The target is a Spherulation-specific family 4 protein from Micromonosporaceae, possibly a single domain of it.

Target sequence: MTVLLPLYVHPAVAPAAWEPDRLRGTTVVVDGHDDPAYRRVTARLAAAGVPVLGYVDLARATRPLADVLDDVEGWTGHPVGGVFLDRAPTAPSAVGPVALAVRAARRGGLSEVVLNPGTPTDPLYRRLDVGICTFEGGWPDYQRWTGAGGELGDGHLVYSVPPAQLPAARRLMTWRGAGFGLVTDRGLPHPYGGLPSRLDTLTPAG

The binder is a nanobody, numbered sequentially along its chain rather than by an antibody scheme.

Starting design: QVQLVESGGGLVQAGGSLRLSCAASGSTSSIEFMGWYRQAPGKQRELVAAILLDGIINYADSVKGRFTLSRDNAKNTVYLQMNSLKPEDTAVYYCNVFAGRVYWGQGTQVTVSS

Modelled complex:
């Protein structure tokens, strides 16, 4: 199980959060392909063997497709292994535009693709052969969630976890069969605005 | 280091009842989560009922009010009482625990005839 860490804090604001030693064992989602500071930390993470995904916002399919494809292309030539397609739609009518974005990424050498709808999708999205975040939400909602509509290997992003509960939340996520994800004690409105107080792997160290 | 033995499956008419048991043995002191999943032919495995942190019990919406999960901690056994069974409940039912890692039982068939 892989820790997926959206790290939505600028490197100039929190340079210590971007140190490769602190990010070992994670895959990091990075925004800002046009920003020199993000380019520098992306290159440094890649050189240290920390996998990186480039952030692209789908805005629930409300953006012009050409703008989405431009953002995907903006990550080509960066040392990233793929893209993280955020705010993905779930409806079957939107699978076509998403498929085109996935295809563009793969043609550009961005082979690892993760969709984040934050909830289960229409089964047609499974045909894209991508990682899917089928849960994104707070710790109370995660405890009540039954996993309905999810599959083994899906991603789960869980925020607002009390610090004392972080180990238990990671174990629950493992038990639910997540293939990748994050538990964090950061909460709304910016749950990814820095590192969790504990950045362990989703499995306890042996 | 944990072994799971399911029992109680079988053939039952719609409207009937079955009680499934899952007995855990071995290194059982570390068991943290226990529950039941099911898989119908051609479908994905889905949660039926589970005992989570602090005794919180989750049920799938399709079984709420009909199925009851209970636990006997002294015997390290969970029970699934299935009442008002429907043909849609036909599946292989799997016991599942977390005890440092995930353990699955071999499954027990439940068949509900109309």
């Amino acid at each position: 199980m892989t820790v997926l860490l959206p790290l939505y804090v600028h490197p100039a604001v929190a340079p210590a959060a971007w140190e490769p030693d602190r990010l070992r064992g994670t895959t990091v989602v990075v925004d800002g392909h046009d920003d020199p500071a993000y380019r520098r930390v992306t290159a440094r993470l890649a050189a240290a063997g920390v996998p990186v995904l480039g952030y692209v916002d789908l805005a629930r399919a409300t953006r012009p497709l050409a703008d989405v494809l431009d953002d995907v292309e903006g990550w080509t030539g960066h040392p990233v292994g793929g893209v993280f397609l955020d705010r993905a739609p779930t409806a079957p009518s939107a699978v076509g535009p998403v498929a085109l974005a996935v295809r563009a990424a793969r043609r550009g050498g961005l082979s690892e693709v993760v969709l984040n709808p934050g909830t289960p999708t229409d089964p047609l999205y499974r045909r894209l052969d991508v990682g899917i975040c089928t849960f994104e939400g707070g710790w109370p909602d995660y405890q009540r969630w039954t996993g309905a509509g999810g599959e083994l290997g899906d991603g789960h992003l869980v925020y607002s976890v009390p610090p004392a509960q972080l180990p238990a939340a990671r174990r629950l996520m493992t038990w639910r069969g997540a293939g990748f994800g994050l538990v964090t004690d950061r909460g709304l409105p910016h749950p990814y605005g820095g590192l969790p107080s504990r950045l362990d792997t989703l499995t306890p160290a042996g | 280091q944990v072994q799971l033995v399911e029992s109680g499956g079988g053939l039952v008419q719609a409207g009937g009842s079955l009680r499934l048991s899952c007995a855990a043995s071995g290194s059982t002191s570390s068991i943290e989560f226990m529950g039941w999943y099911r898989q119908a032919p051609g479908k994905q495995r889905e949660l039926v009922a589970a005992i989570l942190l602090d005794g919180i019990i989750n049920y799938a919406d399709s079984v709420k009010g009909r199925f009851t999960l209970s636990r006997d901690n002294a015997k390290n056994t969970v029970y699934l009482q299935m009442n008002s069974l429907k043909p849609e409940d036909t599946a292989v039912y799997y016991c599942n625990v977390f005890a440092g890692r995930v353990y699955w039982g071999q499954g027990t068939q439940v068949t509900v005839s109309s």

The site is mostly helical. It includes target Ala168, Arg171, Leu172, Thr174, Trp175 and Arg176, a second helical stretch bearing Trp139 and Gln143, and the loop residues Thr146 and Glu151. Every structure and outcome here reflects how a prediction model sees the interface, and none comes from an experiment.

## Mutant 1: F33Y+G35R

In the binder's CDR1, Phe33 rests against target Arg171, Leu172 and Trp175, while Gly35 grazes Trp175. The pair of substitutions is predicted to diminish binding. The mutant cannot be placed reliably on the target. Added bulk and polarity may crowd the tryptophan, though either change could be responsible.

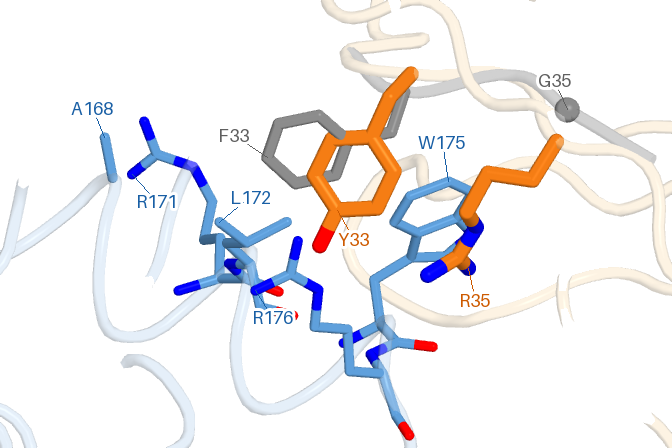
F33Y+G35R is overlaid on the earlier pose, with old side chains gray, new ones orange, and target Ala168, Arg171, Leu172, Trp175 and Arg176 blue. Each close-up shows one of several predicted models, with close polar atoms joined by dashes; a bond that most other predictions lack is treated as absent in the text.

## Mutant 2: I56L

Ile56 in CDR2 makes glancing contact with target Gln143. The substitution is predicted to be neutral and is not kept. Leucine touches Gln143 just as lightly, and a new hydrogen bond from binder Asn58 to the backbone of target Trp145 brings no evident advantage.

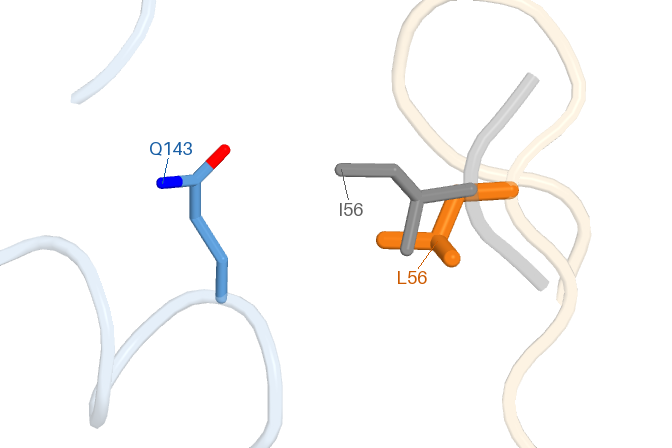
I56L is shown beside target Gln143.

## Mutant 3: F33S+L52F

Binder Phe33 and CDR2's Leu52 both lie against target Trp175, with Phe33 also covering Arg171 and Leu172. This mutant comes out behind in the prediction. No dependable pose emerges. Serine may leave a gap or the new ring may not fit, and the two effects cannot be separated.

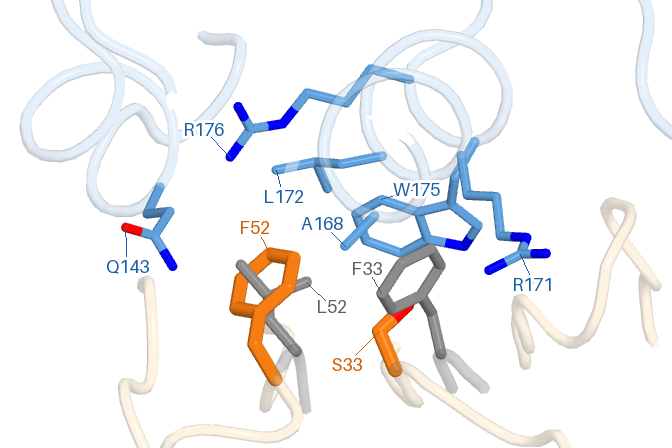
F33S+L52F appears with target Gln143, Ala168, Arg171, Leu172, Trp175 and Arg176.

## Mutant 4: N96F

Asn96 in CDR3 sits against target Trp175 and hydrogen-bonds to it. Phenylalanine here is computed to be unfavorable. Its contacts are uncertain, but a phenyl ring cannot make that hydrogen bond and is probably too large for the space.

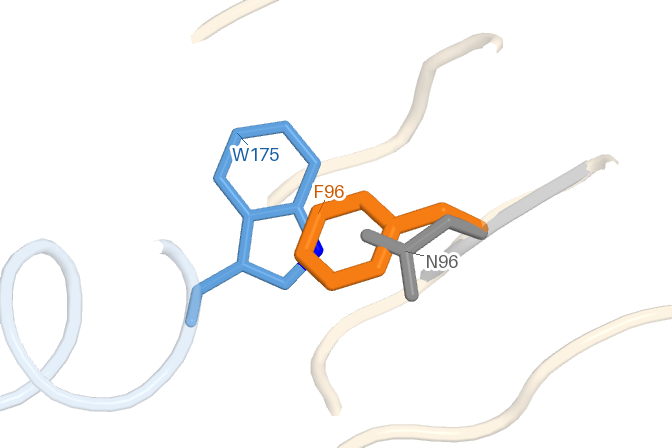
N96F is overlaid on the earlier pose beside target Trp175.

## Mutant 5: F33L

Binder Phe33, which spans target Arg171, Leu172 and Trp175, now changes alone. The result is a predicted loss, with no well-defined complex. Leucine is still hydrophobic, so the broad, flat face of the ring may be what this patch favors.

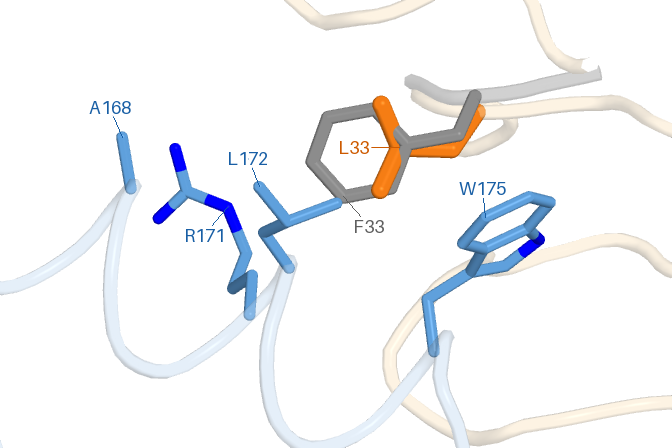
F33L is drawn with target Ala168, Arg171, Leu172 and Trp175.

## Mutant 6: V102I

Val102 in CDR3 leans on target Trp175. Isoleucine is predicted to be deleterious. The binder's placement becomes uncertain, perhaps because there is little room for even one more carbon.

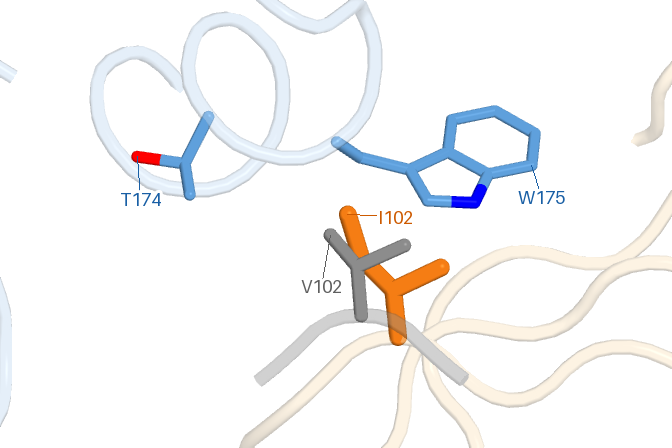
V102I is shown near target Thr174 and Trp175.

## Mutant 7: F33Y+L52I

Binder Phe33 and Leu52, both neighbors of target Trp175, receive conservative replacements. Together they are computed to be unfavorable. With no trustworthy pose and neither change tested alone, the cause could be tyrosine's hydroxyl, isoleucine's branching near the backbone, or both.

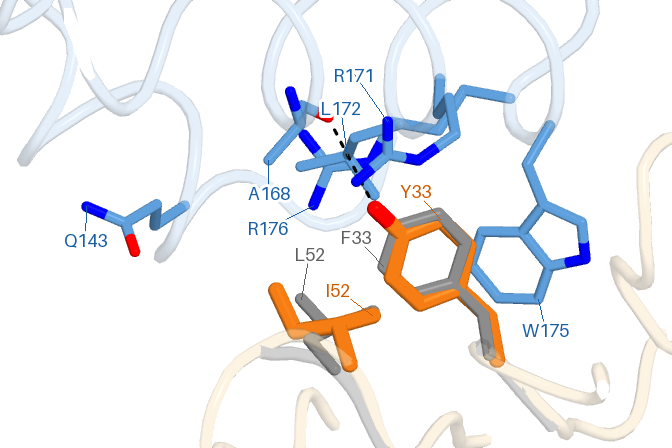
F33Y+L52I appears among target Gln143, Ala168, Arg171, Leu172, Trp175 and Arg176.

## Mutant 8: R101T

Arg101 in CDR3 has no consistent contact with the target. Threonine is predicted to diminish binding, leaving the starting sequence as the best design so far. The mutant has no settled pose, and the contacts do not explain why.

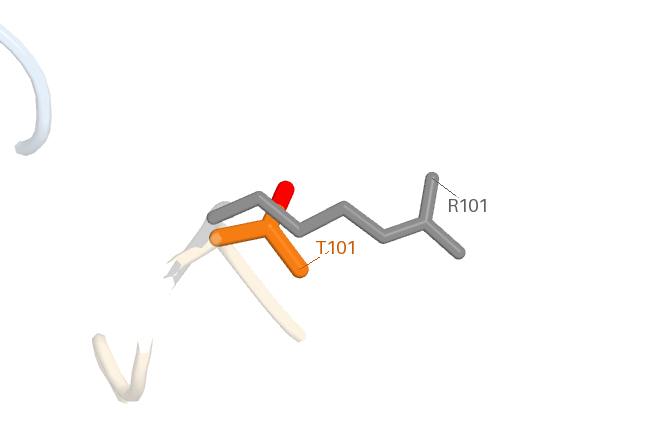
R101T is shown with no target residue near enough to draw.

## Mutant 9: N96S

Serine replaces binder Asn96, which touches and hydrogen-bonds to target Trp175. The substitution is predicted to boost binding and is carried forward. Ser96 keeps both interactions. Given the result with phenylalanine, a likely reading is that a shorter polar side chain supplies the bond while fitting more easily beside the indole ring.

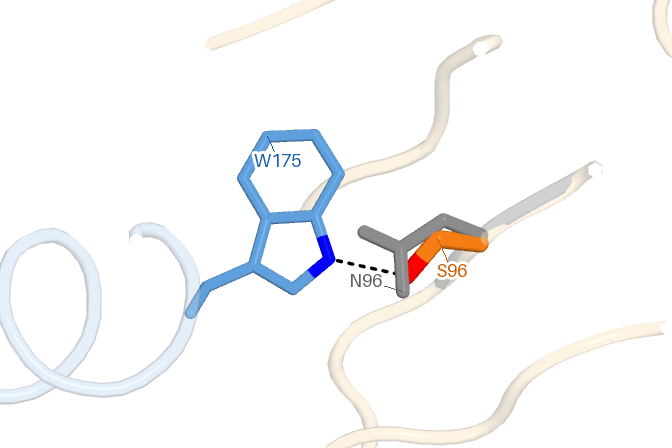
N96S is drawn next to target Trp175.

## Mutant 10: F98L

Phe98 in CDR3 lies across target Arg171, Thr174 and Trp175. Leucine brings a large predicted loss. No reliable complex is modelled. As at position 33, an aromatic face probably covers the flat arginine and tryptophan groups better than a branched chain can.

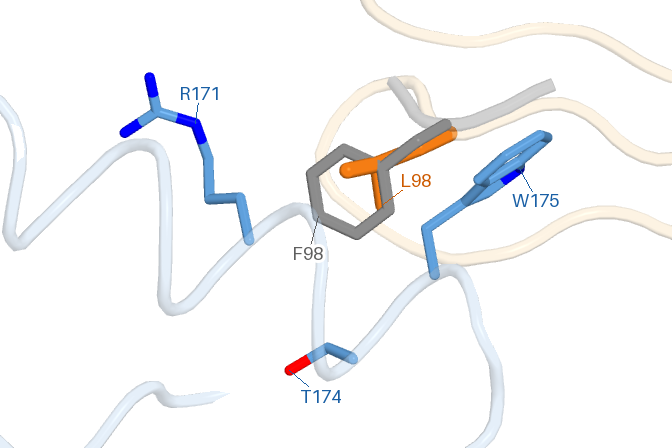
F98L is shown with target Arg171, Thr174 and Trp175.

## Mutant 11: S96P

Binder Ser96, the hydrogen-bond partner of target Trp175, becomes proline. This mutant comes out far behind in the prediction, and its pose is unresolved. Proline removes the hydroxyl and constrains the backbone, either of which could disrupt the fit at the base of CDR3.

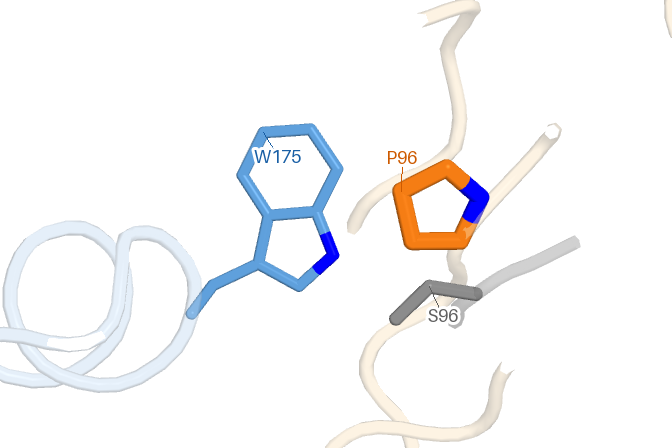
S96P appears beside target Trp175.

## Mutant 12: M34A+I56L

Met34 in CDR1 only brushes target Trp175, as binder Ile56 does target Gln143. The pair is computed to be favorable, and both join N96S in the best design so far. The new residues keep the same faint contacts, which leaves the gain unexplained. The earlier neutral result for I56L points toward M34A, perhaps acting through the nanobody's internal packing, but M34A is not tested alone.

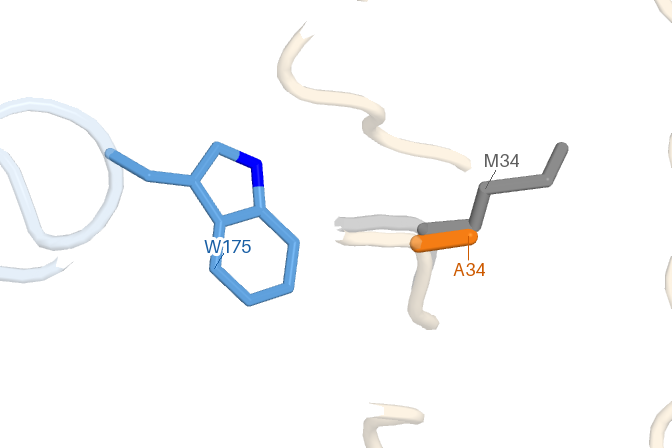
M34A is shown near target Trp175.

## Mutant 13: Y59F+F98L

Tyr59 in CDR2 skims target Thr146, while binder Phe98 covers Arg171, Thr174 and Trp175. The combination is predicted to be deleterious. Phe59 retains the light touch, and Leu98 still meets Arg171 and Trp175 but loses Thr174. F98L is the likelier cause, since it was also unfavorable alone.

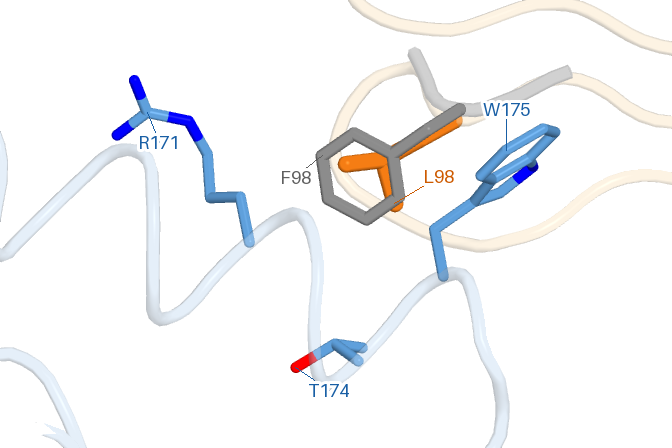
F98L is drawn against target Arg171, Thr174 and Trp175.

## Mutant 14: E32I

Glu32 in CDR1 lies along target Arg171 and forms a salt bridge with it. Isoleucine comes out behind in the prediction. It preserves the packing but cannot pair with the positive charge, a loss that a new hydrogen bond from framework Gln44 to target Glu151 apparently does not offset.

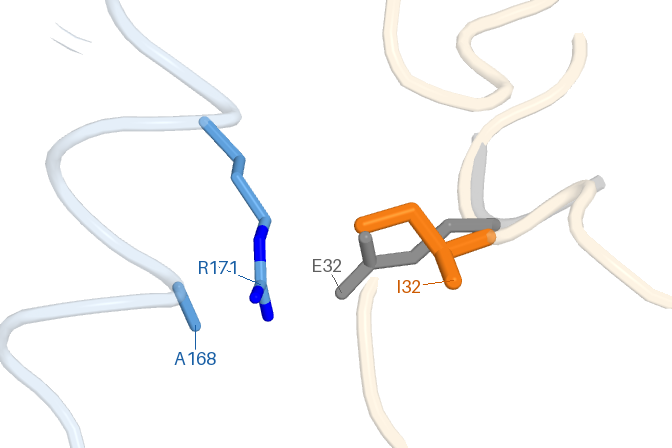
E32I appears with target Ala168 and Arg171.

## Mutant 15: L52G

Binder Leu52, which presses on target Trp175, becomes glycine. The outcome is a predicted gain, and L52G enters the best design so far. Gly52 has no persistent target contact, but framework Arg45 now rests on target Leu152. Removing the side chain may let the nanobody settle differently or relax CDR2.

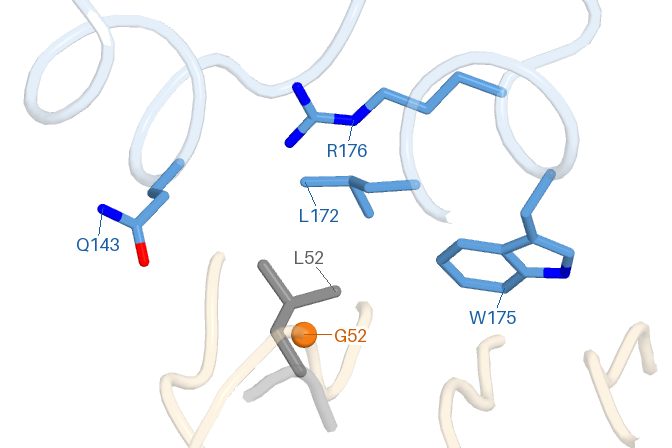
L52G is shown with target Gln143, Leu172, Trp175 and Arg176.

## Mutant 16: Y59F

Binder Tyr59, in marginal contact with target Thr146, changes alone. Predicted binding is essentially unchanged, and tyrosine stays. Phe59 keeps the marginal contact, while binder Arg45 comes away from target Leu152. Neither the hydroxyl nor that Arg45 contact seems to matter much.

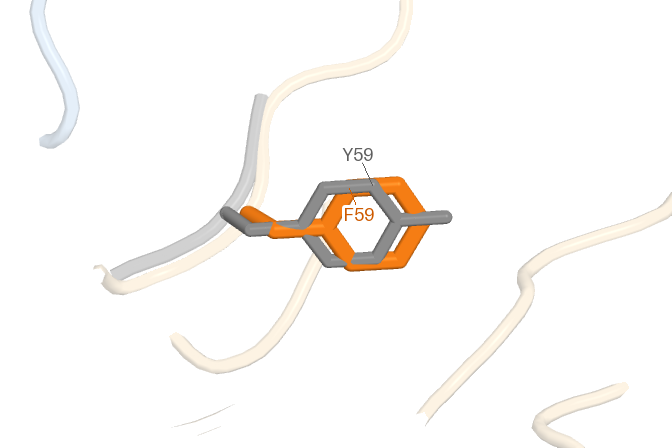
Y59F is shown with no target residue within drawing range.

## Mutant 17: G35A

Binder Gly35, just within reach of target Trp175, gains a methyl group. This is computed to be strongly unfavorable. Ala35 now presses on Trp175, while binder Ser96 loses its packing against that ring and binder Arg45 leaves target Leu152. The methyl probably takes space the tryptophan needs, as arginine may have done in the first mutant, so an added contact can come at a high price.

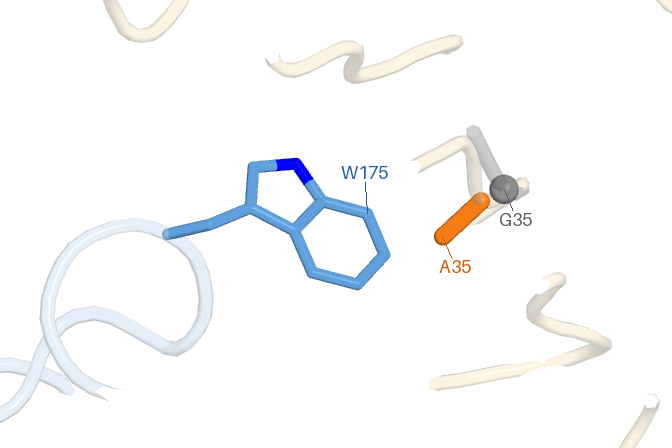
G35A is drawn beside target Trp175.

## The final design

The best design overall is mutant 15, carrying M34A+L52G+I56L+N96S. It comes out far ahead of the start in predicted binding, and its interface is modelled with moderate confidence.

Final sequence: QVQLVESGGGLVQAGGSLRLSCAASGSTSSIEFAGWYRQAPGKQRELVAAIGLDGLINYADSVKGRFTLSRDNAKNTVYLQMNSLKPEDTAVYYCSVFAGRVYWGQGTQVTVSS

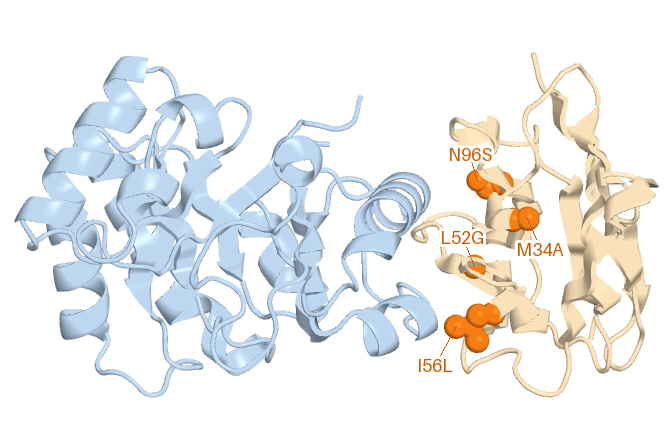
The final complex shows the target in pale blue and the binder in pale orange, with side chains that differ from the start as orange spheres.

## What this target wants

The predictions favor a binder that surrounds target Trp175 without crowding it. Binder Phe33 and Phe98 lay aromatic faces against both Trp175 and Arg171, while Ala50 and Val102 add compact hydrophobic contacts to the tryptophan. Position 96 does best with a small hydrogen-bonding side chain, and positions 35 and 52 with glycine. A negative charge at position 32 complements target Arg171.

Around this core, binder Leu53 meets target Trp139 and Ala168, binder Asn58 bonds to the backbone of target Gln143, and framework residues reach the target's loop, though no substitution tests these positions. Conservative changes at binder positions 56 and 59 appear tolerated. The predictions argue against trading either central phenylalanine for leucine, enlarging Gly35 or Val102, placing phenylalanine or proline at 96, replacing Arg101 with threonine, or giving up the Glu32 salt bridge.